# Fitting an antibody to the helix and strand of a BON domain

How do you grip a surface that mixes greasy side chains with charged and polar ones? Burying nonpolar groups generally pays, while burying a polar group costs energy unless it finds a partner. That is the problem posed by this site on a BON domain-containing protein from Aquitalea sp. LB_tupeE. The structures and changes in binding described here are all predictions, and none has been measured.

Target: MGSHAIIAHAEDAPVSDEQLASNVKNALDSDPELKALNLHVVSKKQEVTIDGKMTDDQQMYKAGVIAEKVPGVKFVINNMNM

Starting antibody Fv: VH: EVQLQQSGTVLARPGTSVKMSCKASGYTFTNAFMHWVKQRPGQGLEWIGSINPKNGVTNYKQKFKGKAKLTAVTSASTAYMEVNSLTNEDSAVYYCTRTRASGALKYWGQGTLVTVSA VL: DIQMTQTTSSLSASLGDRVTIGCRASQDIRGFLNWYQQKPDGAVRLLIYYENLLASGVPSRFSGSGSGTHFSLTISNLEQEDIGTYFCHQNYLSPLTFGSGTKLEIK

Structure prediction before any mutation:
């Protein structure tokens, strides 16, 4: 009898930074206001950076809320500016 | 783990200044805004202002413009607040706190007690 | 400036109770409403952000609700550790503002 360790689910597999950035971009694009801003998203070691122009601070905060909820995101760096 | 360690209690005389510190660890200091919050004894929380450590840009509540000065030293991962021309109304606990990207104040320092007395 | 009003300054409840703490904004804040707990020793933690999202590490007995200008924090199954003062906070417009707080005591 070997180790009968916990069986991992396929949906529990680590998400690459490339896939994570795509997932965050898709989540941001589900909001019509944020989609219109055409935001740029990168991920490095699950730290997600959002770049782009905005017309008011609430767009930055809303983008932060959405990005922080995406599974696998460790930290969000919000570089949006006017 | 994110930690914000604030400088110790200050006993100060009216008309002087105090400069307090907030040392950050557990994250890249320039990746989040630092905010400062005042709480007078038995009172609620009052936002003072914020600084973006990446570029030094500040935003102050109007009543604190010219009264409080926020700075950051990135090489030391430390934010500072200086409060000048102290009066009894400046006796308070001062918190530093770091936002999440949502703008919510997720991580809080332990507070710095400032007591101003003649 | 956006005024945040918590009309109840203190309340007393029993272990196991469900309590609701209200907060009103002086204008629409588009859901940019957060809740904080301050323990008796002064420690502050974020409970709820963006009106109804639970912060990580916060027990699920805490929940937020509301719309537009009226917001509530609900604590179900009240525990001894829930003693403290609860503040609402808006981050919709600068200056950021807090409600005056609601002190919760366990009787």
């Amino acid at each position: 009898m070997g180790s009968h360790a916990i069986i991992a689910h396929a949906e529990d597999a680590p998400v690459s930074d490339e896939q994570l950035a795509s997932n965050v971009k898709n989540a941001l694009d589900s909001d019509p206001e944020l989609k219109a801003l055409n935001l740029h998203v990168v991920s490095k070691k699950q730290e997600v950076t959002i770049d782009g122009k905005m017309t008011d601070d609430q767009q930055m905060y809303k983008a932060g809320v959405i990005a922080e909820k995406v599974p696998g995101v460790k930290f969000v760096i919000n570089n949006m500016n006017m | 783990e994110v930690q914000l360690q604030q400088s110790g209690t200050v006993l100060a005389r009216p008309g002087t200044s105090v400069k307090m510190s907030c040392k950050a660890s557990g994250y890249t200091f320039t990746n989040a805004f630092m905010h400062w919050v005042k709480q007078r004894p038995g009172q609620g929380l009052e936002w003072i202002g914020s600084i973006n450590p990446k570029n030094g840009v500040t935003n102050y509540k109007q009543k604190f413009k010219g009264k409080a000065k926020l700075t950051a030293v990135t090489s030391a991962s430390t934010a500072y607040m200086e409060v000048n021309s102290l009066t009894n109304e400046d006796s308070a606990v001062y918190y530093c706190t770091r936002t999440r990207a949502s703008g919510a104040l997720k991580y809080w320092g332990q507070g710095t007690l400032v007591t101003v007395s003649a | 400036d956006i005024q945040m009003t918590q009309t109840t300054s203190s309340l007393s409840a029993s272990l196991g109770d469900r309590v609701t703490i209200g907060c009103r904004a002086s204008q629409d804040i588009r859901g940019f409403l957060n809740w904080y707990q301050q323990k008796p020793d002064g420690a502050v933690r974020l409970l709820i952000y963006y009106e109804n999202l639970l912060a990580s590490g916060v027990p699920s007995r805490f929940s937020g609700s509301g719309s537009g200008t009226h917001f509530s924090l609900t604590i179900s199954n009240l525990e001894q550790e829930d003693i403290g003062t609860y503040f609402c906070h808006q981050n919709y417009l600068s200056p950021l503002t807090f409600g005056s707080g609601t002190k919760l005591e366990i009787k």

Numbering is sequential along each chain, not by an antibody scheme. Binder residues carry HC (heavy chain) or LC (light chain), and residues without a prefix are the target's. The site comprises a helical face from Q58 to K69, a strand from F75 to N78, and N79 in the loop beyond. Each step modifies the best design so far, the incumbent, and is compared with it.

## The heavy-chain loops

Step 1 is HC S102->G in CDR-H3, where the serine rests against V65 on the helix. Once this substitution is made, the predicted interaction is undermined. The variant has no reliable bound model, so its contacts are unknown. Glycine plausibly gives up a small, snug contact and loosens the loop.

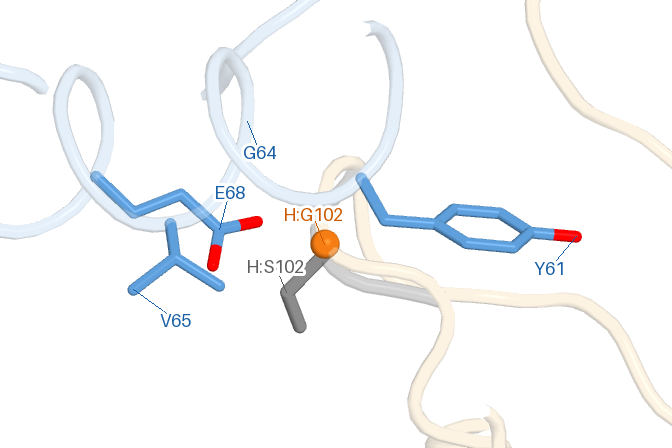
HC S102->G near Y61, G64, V65 and E68, with the old side chain in gray, the new in orange and target residues in blue. These views use one predicted model apiece and draw its polar contacts as dashes; the text counts only contacts that most of the models share.

Step 2 tries HC N31->H in CDR-H1, replacing an asparagine that lies against I77 on the strand. The result is likely on par with the incumbent, which stays. Histidine keeps the I77 contact, suggesting that a somewhat larger polar side chain can do the same job.

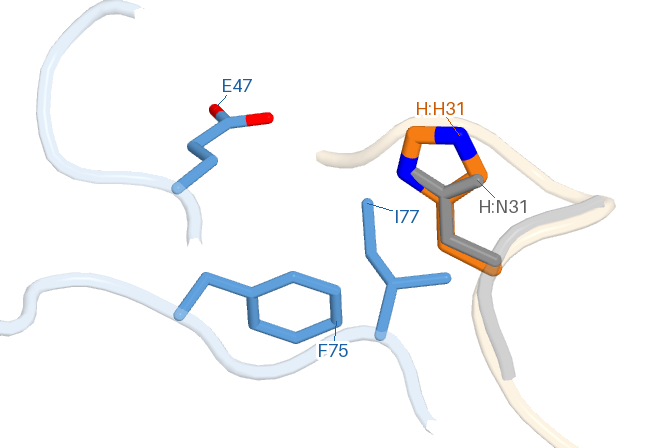
HC N31->H with target residues E47, F75 and I77.

Step 3 is HC G103->L, at a CDR-H3 glycine that only grazes Y61. The change decreases predicted affinity, and no binding mode can be assigned with confidence. The leucine may be crowded, or the loop may need a backbone shape that glycine adopts most easily.

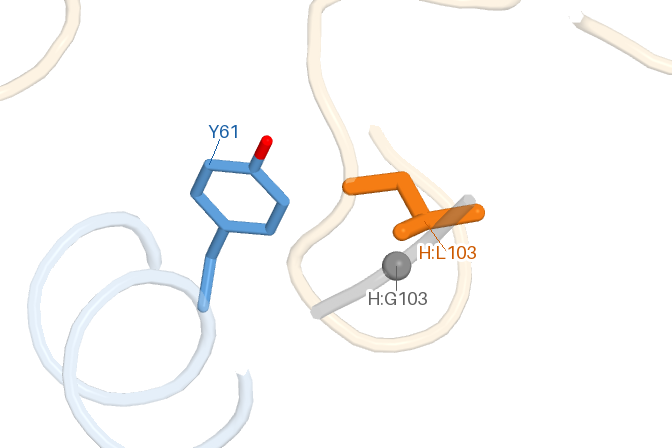
HC G103->L beside Y61.

## Around Y61, F75 and the helix face

Step 4 makes LC L96->W in CDR-L3, where the leucine has no consistent contact with the target. With this substitution, the modelled interaction is greatly strengthened, and the variant becomes the incumbent. Tryptophan packs against Y61, although LC L53 loses its contact with K69. The broad indole ring probably spans a gap that leucine cannot, burying more of the tyrosine.

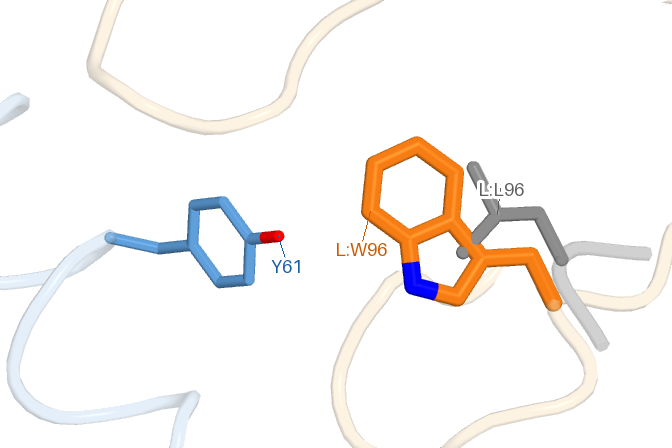
LC L96->W beside Y61.

Step 5 is HC A32->F in CDR-H1, another position that makes no lasting target contact. This is likely a better binder than the incumbent and is carried forward. The phenylalanine settles against F75, while HC R98 stops touching that residue. An aromatic ring is plausibly a better partner for F75 than the flexible, charged arginine.

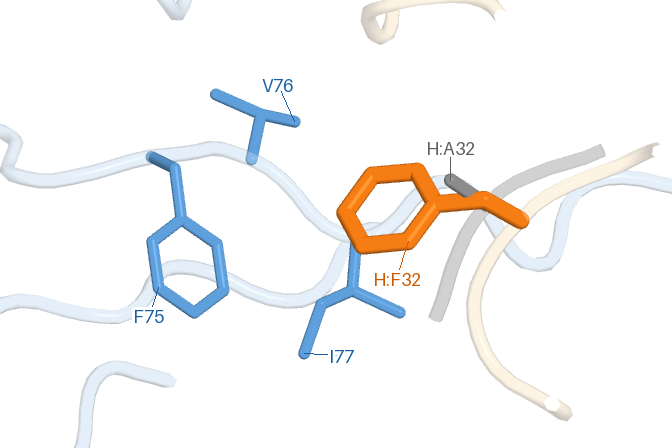
HC A32->F with F75, V76 and I77.

Step 6 tries HC A101->P. This CDR-H3 alanine nestles against G64, E68 and V76, and its backbone hydrogen-bonds to E68. The change lowers computed affinity. Proline keeps the packing, and HC F33 gains a contact with M60, but the hydrogen bond disappears. Proline has no backbone NH to donate, which is the likely cost, though its ring may also restrict the loop.

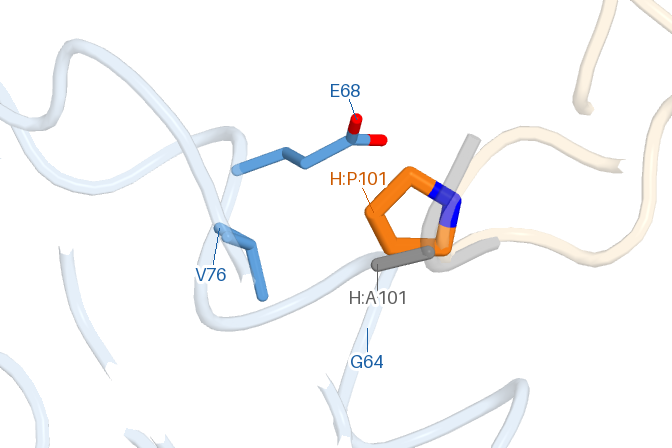
HC A101->P among G64, E68 and V76.

Step 7 returns to the glycine skimming Y61, with HC G103->A. Here the predicted interaction is severely undermined, and the complex cannot be modelled with confidence. Since both a methyl group and a leucine are unfavorable, the penalty does not simply track size. The position seems to need glycine itself, for its backbone freedom or its lack of a side chain.

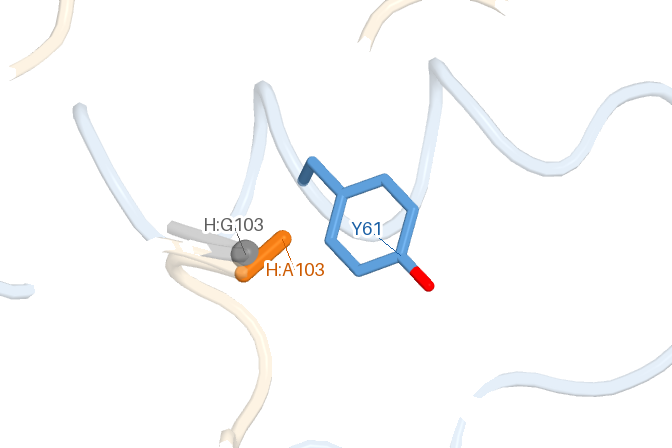
HC G103->A beside Y61, with the variant overlaid on the earlier design's pose.

## CDR-H2 and CDR-H1

Step 8 is HC K54->N in CDR-H2, where the lysine hydrogen-bonds to N79. The variant is likely a poorer binder than the incumbent. Asparagine makes no stable target contact. It can form hydrogen bonds, but is probably too short to reach this partner.

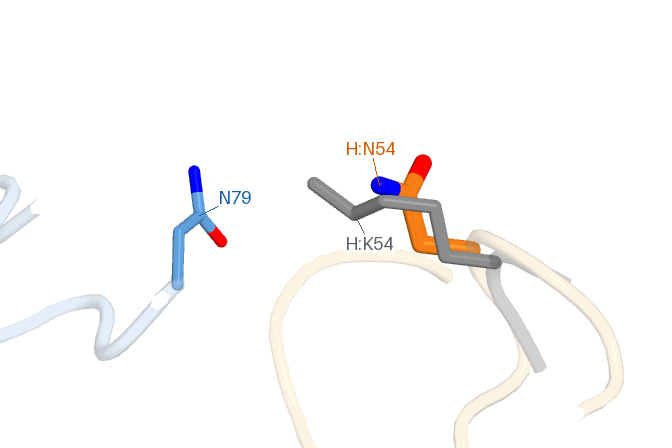
HC K54->N near N79.

Step 9 revisits the asparagine on I77, with HC N31->L. The change sharply decreases predicted affinity. Leucine still touches I77, but HC F32 loses F75 and LC F32 loses Q58, which suggests that the whole Fv sits differently. Given that histidine is tolerated, this position may need a polar or flat side chain, even though it faces a hydrophobic residue.

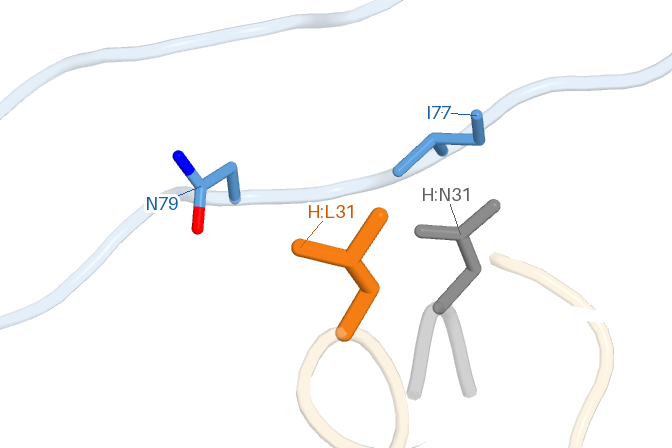
HC N31->L with I77 and N79.

Step 10 makes HC F33->Q, replacing a ring that has no regular target contact in the incumbent. The modelled interaction is preserved at about the same level, and the phenylalanine stays. Glutamine only brushes Y61, so neither side chain appears to contribute much in this setting.

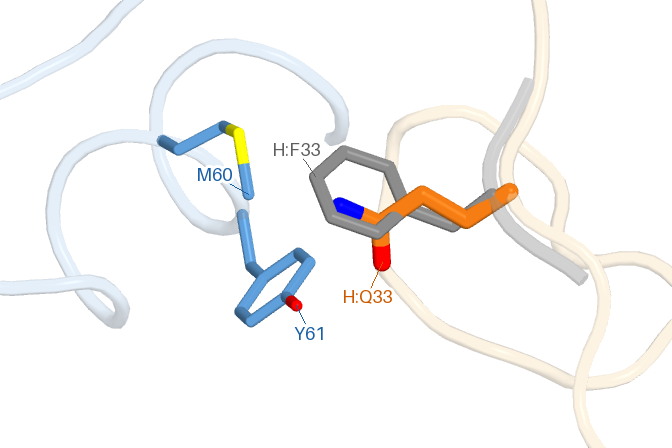
HC F33->Q near M60 and Y61.

## Contacts at E68, V65 and F75

Step 11 combines HC F29->L and HC R100->A. The CDR-H1 phenylalanine has no persistent target contact, while the CDR-H3 arginine lies against E68 and forms a salt bridge with it. The pair likely makes a better binder, and both substitutions enter the incumbent.

HC L29 stays clear of the target, HC A100 only just reaches E68, and LC Y92 gains a backbone hydrogen bond to Q58. Neither substitution is tested alone, so neither can take the credit. The salt bridge is evidently dispensable in this combination, perhaps because desolvating the charges and immobilizing arginine offset much of the attraction.

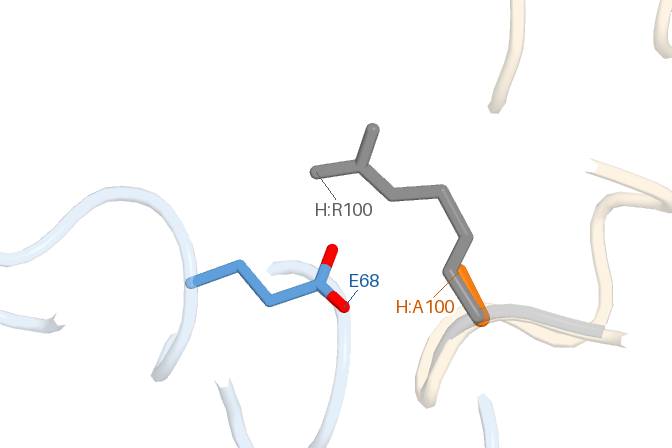
HC R100->A beside E68.

Step 12 is HC S102->L, again at the serine resting on V65. This change greatly decreases computed affinity and leaves no trustworthy bound model. Leucine probably cannot fit so close to the helix. With glycine also unfavorable, the position appears to want a side chain, but a small one, and serine's hydroxyl may matter too.

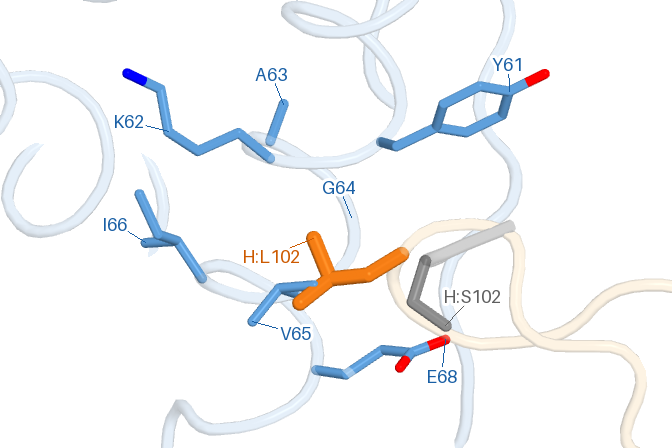
HC S102->L overlaid on the earlier design's pose, with Y61 through I66 and E68.

Step 13 tries LC Y50->F in CDR-L2, where the tyrosine also contacts V65. Once the hydroxyl is removed, the predicted interaction is essentially preserved, and the incumbent keeps its tyrosine. Phenylalanine meets V65 as well, so the ring seems to do the work.

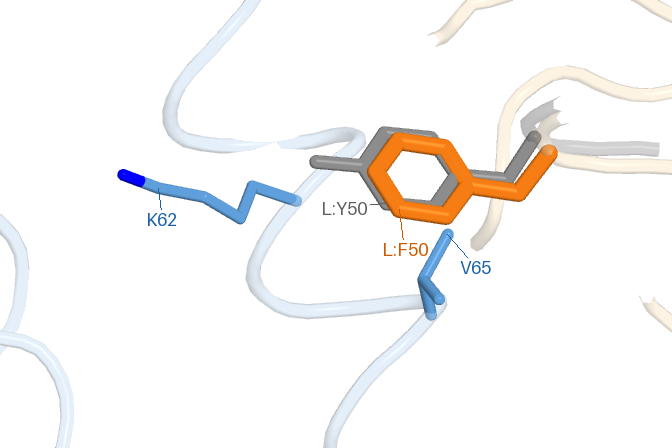
LC Y50->F with K62 and V65.

Step 14 is HC F32->W, at the phenylalanine that now lies against F75 and V76. The variant is likely a much poorer binder. Tryptophan keeps those contacts and adds I77, but HC S102 comes away from V65. The larger ring may wedge against the strand and pull CDR-H3 off the helix. Alanine seems too small here and tryptophan too large, so touching more of the target is no guarantee of a better fit.

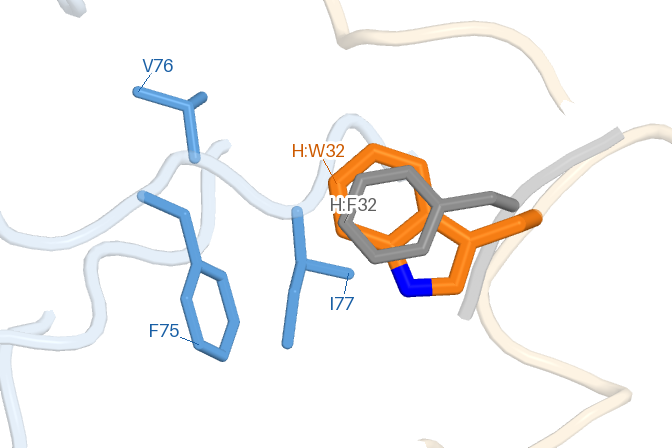
HC F32->W with F75, V76 and I77.

## CDR-H3 and the light-chain loops

Step 15 makes HC T99->A in CDR-H3, where the threonine has no sustained contact with the target. The change increases predicted affinity and is carried forward. Alanine makes no steady contact either, so the interface does not explain the gain. One possibility is that removing a beta-branched side chain lets the loop settle more easily.

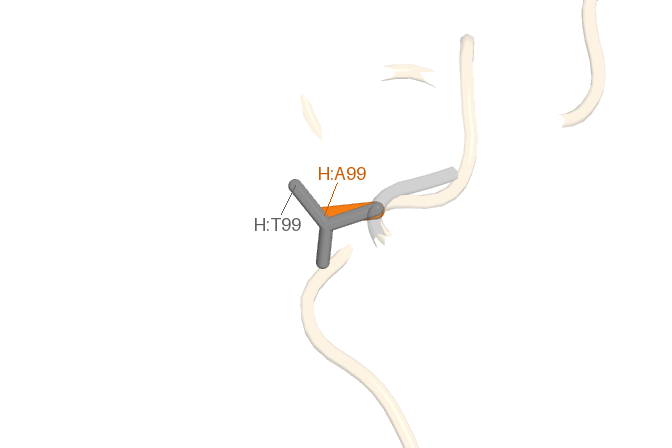
HC T99->A, with no target residue close enough to be drawn.

Step 16 is LC L93->G, at a CDR-L3 leucine that lightly touches Q58. With the side chain gone, the modelled interaction is about as strong as before, and the incumbent stands. Glycine makes no consistent contact, suggesting that the leucine's glancing one is worth little.

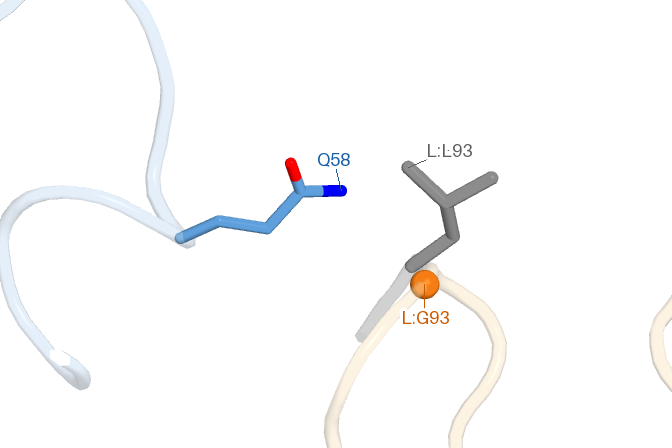
LC L93->G near Q58.

Step 17 tries LC A55->N in CDR-L2, where the alanine does not engage the target. The variant is likely on par with the incumbent and is not adopted. Asparagine also stays out of contact, consistent with a position outside the binding surface.

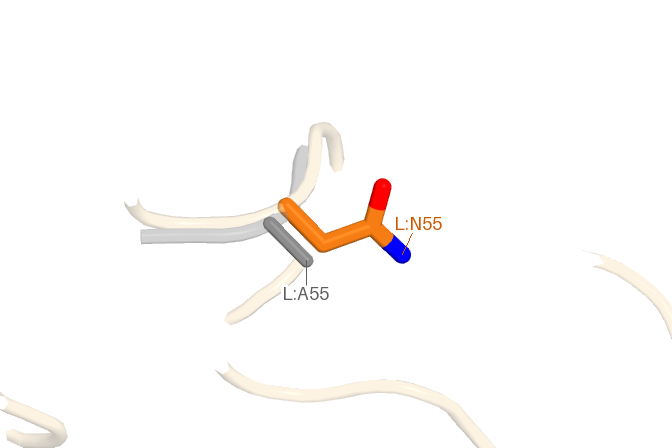
LC A55->N, with no target residue near enough to be shown.

## The assembled interface

The best design overall carries LC L96->W together with HC F29->L, HC A32->F, HC T99->A and HC R100->A. It is predicted to bind far better than the starting antibody, and its interface is modelled with confidence.

Final design: VH: EVQLQQSGTVLARPGTSVKMSCKASGYTLTNFFMHWVKQRPGQGLEWIGSINPKNGVTNYKQKFKGKAKLTAVTSASTAYMEVNSLTNEDSAVYYCTRAAASGALKYWGQGTLVTVSA VL: DIQMTQTTSSLSASLGDRVTIGCRASQDIRGFLNWYQQKPDGAVRLLIYYENLLASGVPSRFSGSGSGTHFSLTISNLEQEDIGTYFCHQNYLSPWTFGSGTKLEIK

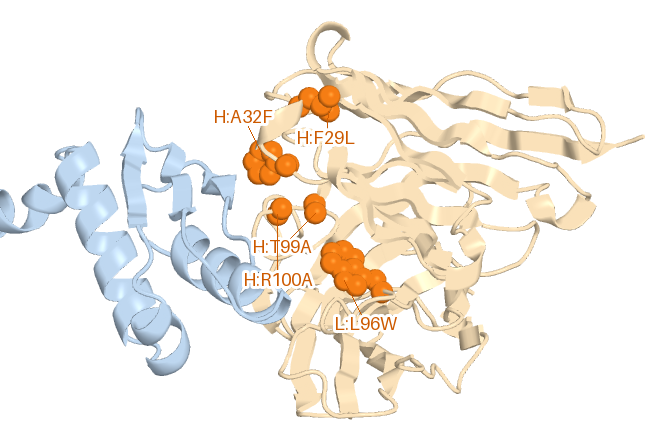
The final complex, with the target in pale blue, the binder in pale orange and the side chains that differ from the start as orange spheres.

## What this target wants

The predictions favor aromatic side chains sized to the target's own rings: tryptophan at LC 96 against Y61, and phenylalanine at HC 32 against F75. At LC 50, either tyrosine or phenylalanine serves for V65. The final model also places LC F32 against Q58, Y61 and K62, LC Y92 at Q58, LC L53 at K69 and HC F33 at M60. Of these, only HC F33 is varied, with little predicted effect.

Close to the helix, the predictions favor a compact CDR-H3: alanine at HC 99, alanine at HC 101 with its backbone free to bond to E68, serine at HC 102 against V65, and glycine at HC 103. The salt bridge to E68 can be given up, at least alongside HC F29->L. Along the strand and the loop beyond, they favor asparagine or histidine at HC 31 against I77, and the reach of lysine at HC 54 for N79.

The substitutions to avoid, on these predictions, are leucine at HC 31, tryptophan at HC 32, asparagine at HC 54, proline at HC 101, glycine or leucine at HC 102, and alanine or leucine at HC 103. Added bulk appears to help only where there is a gap of the right size to fill.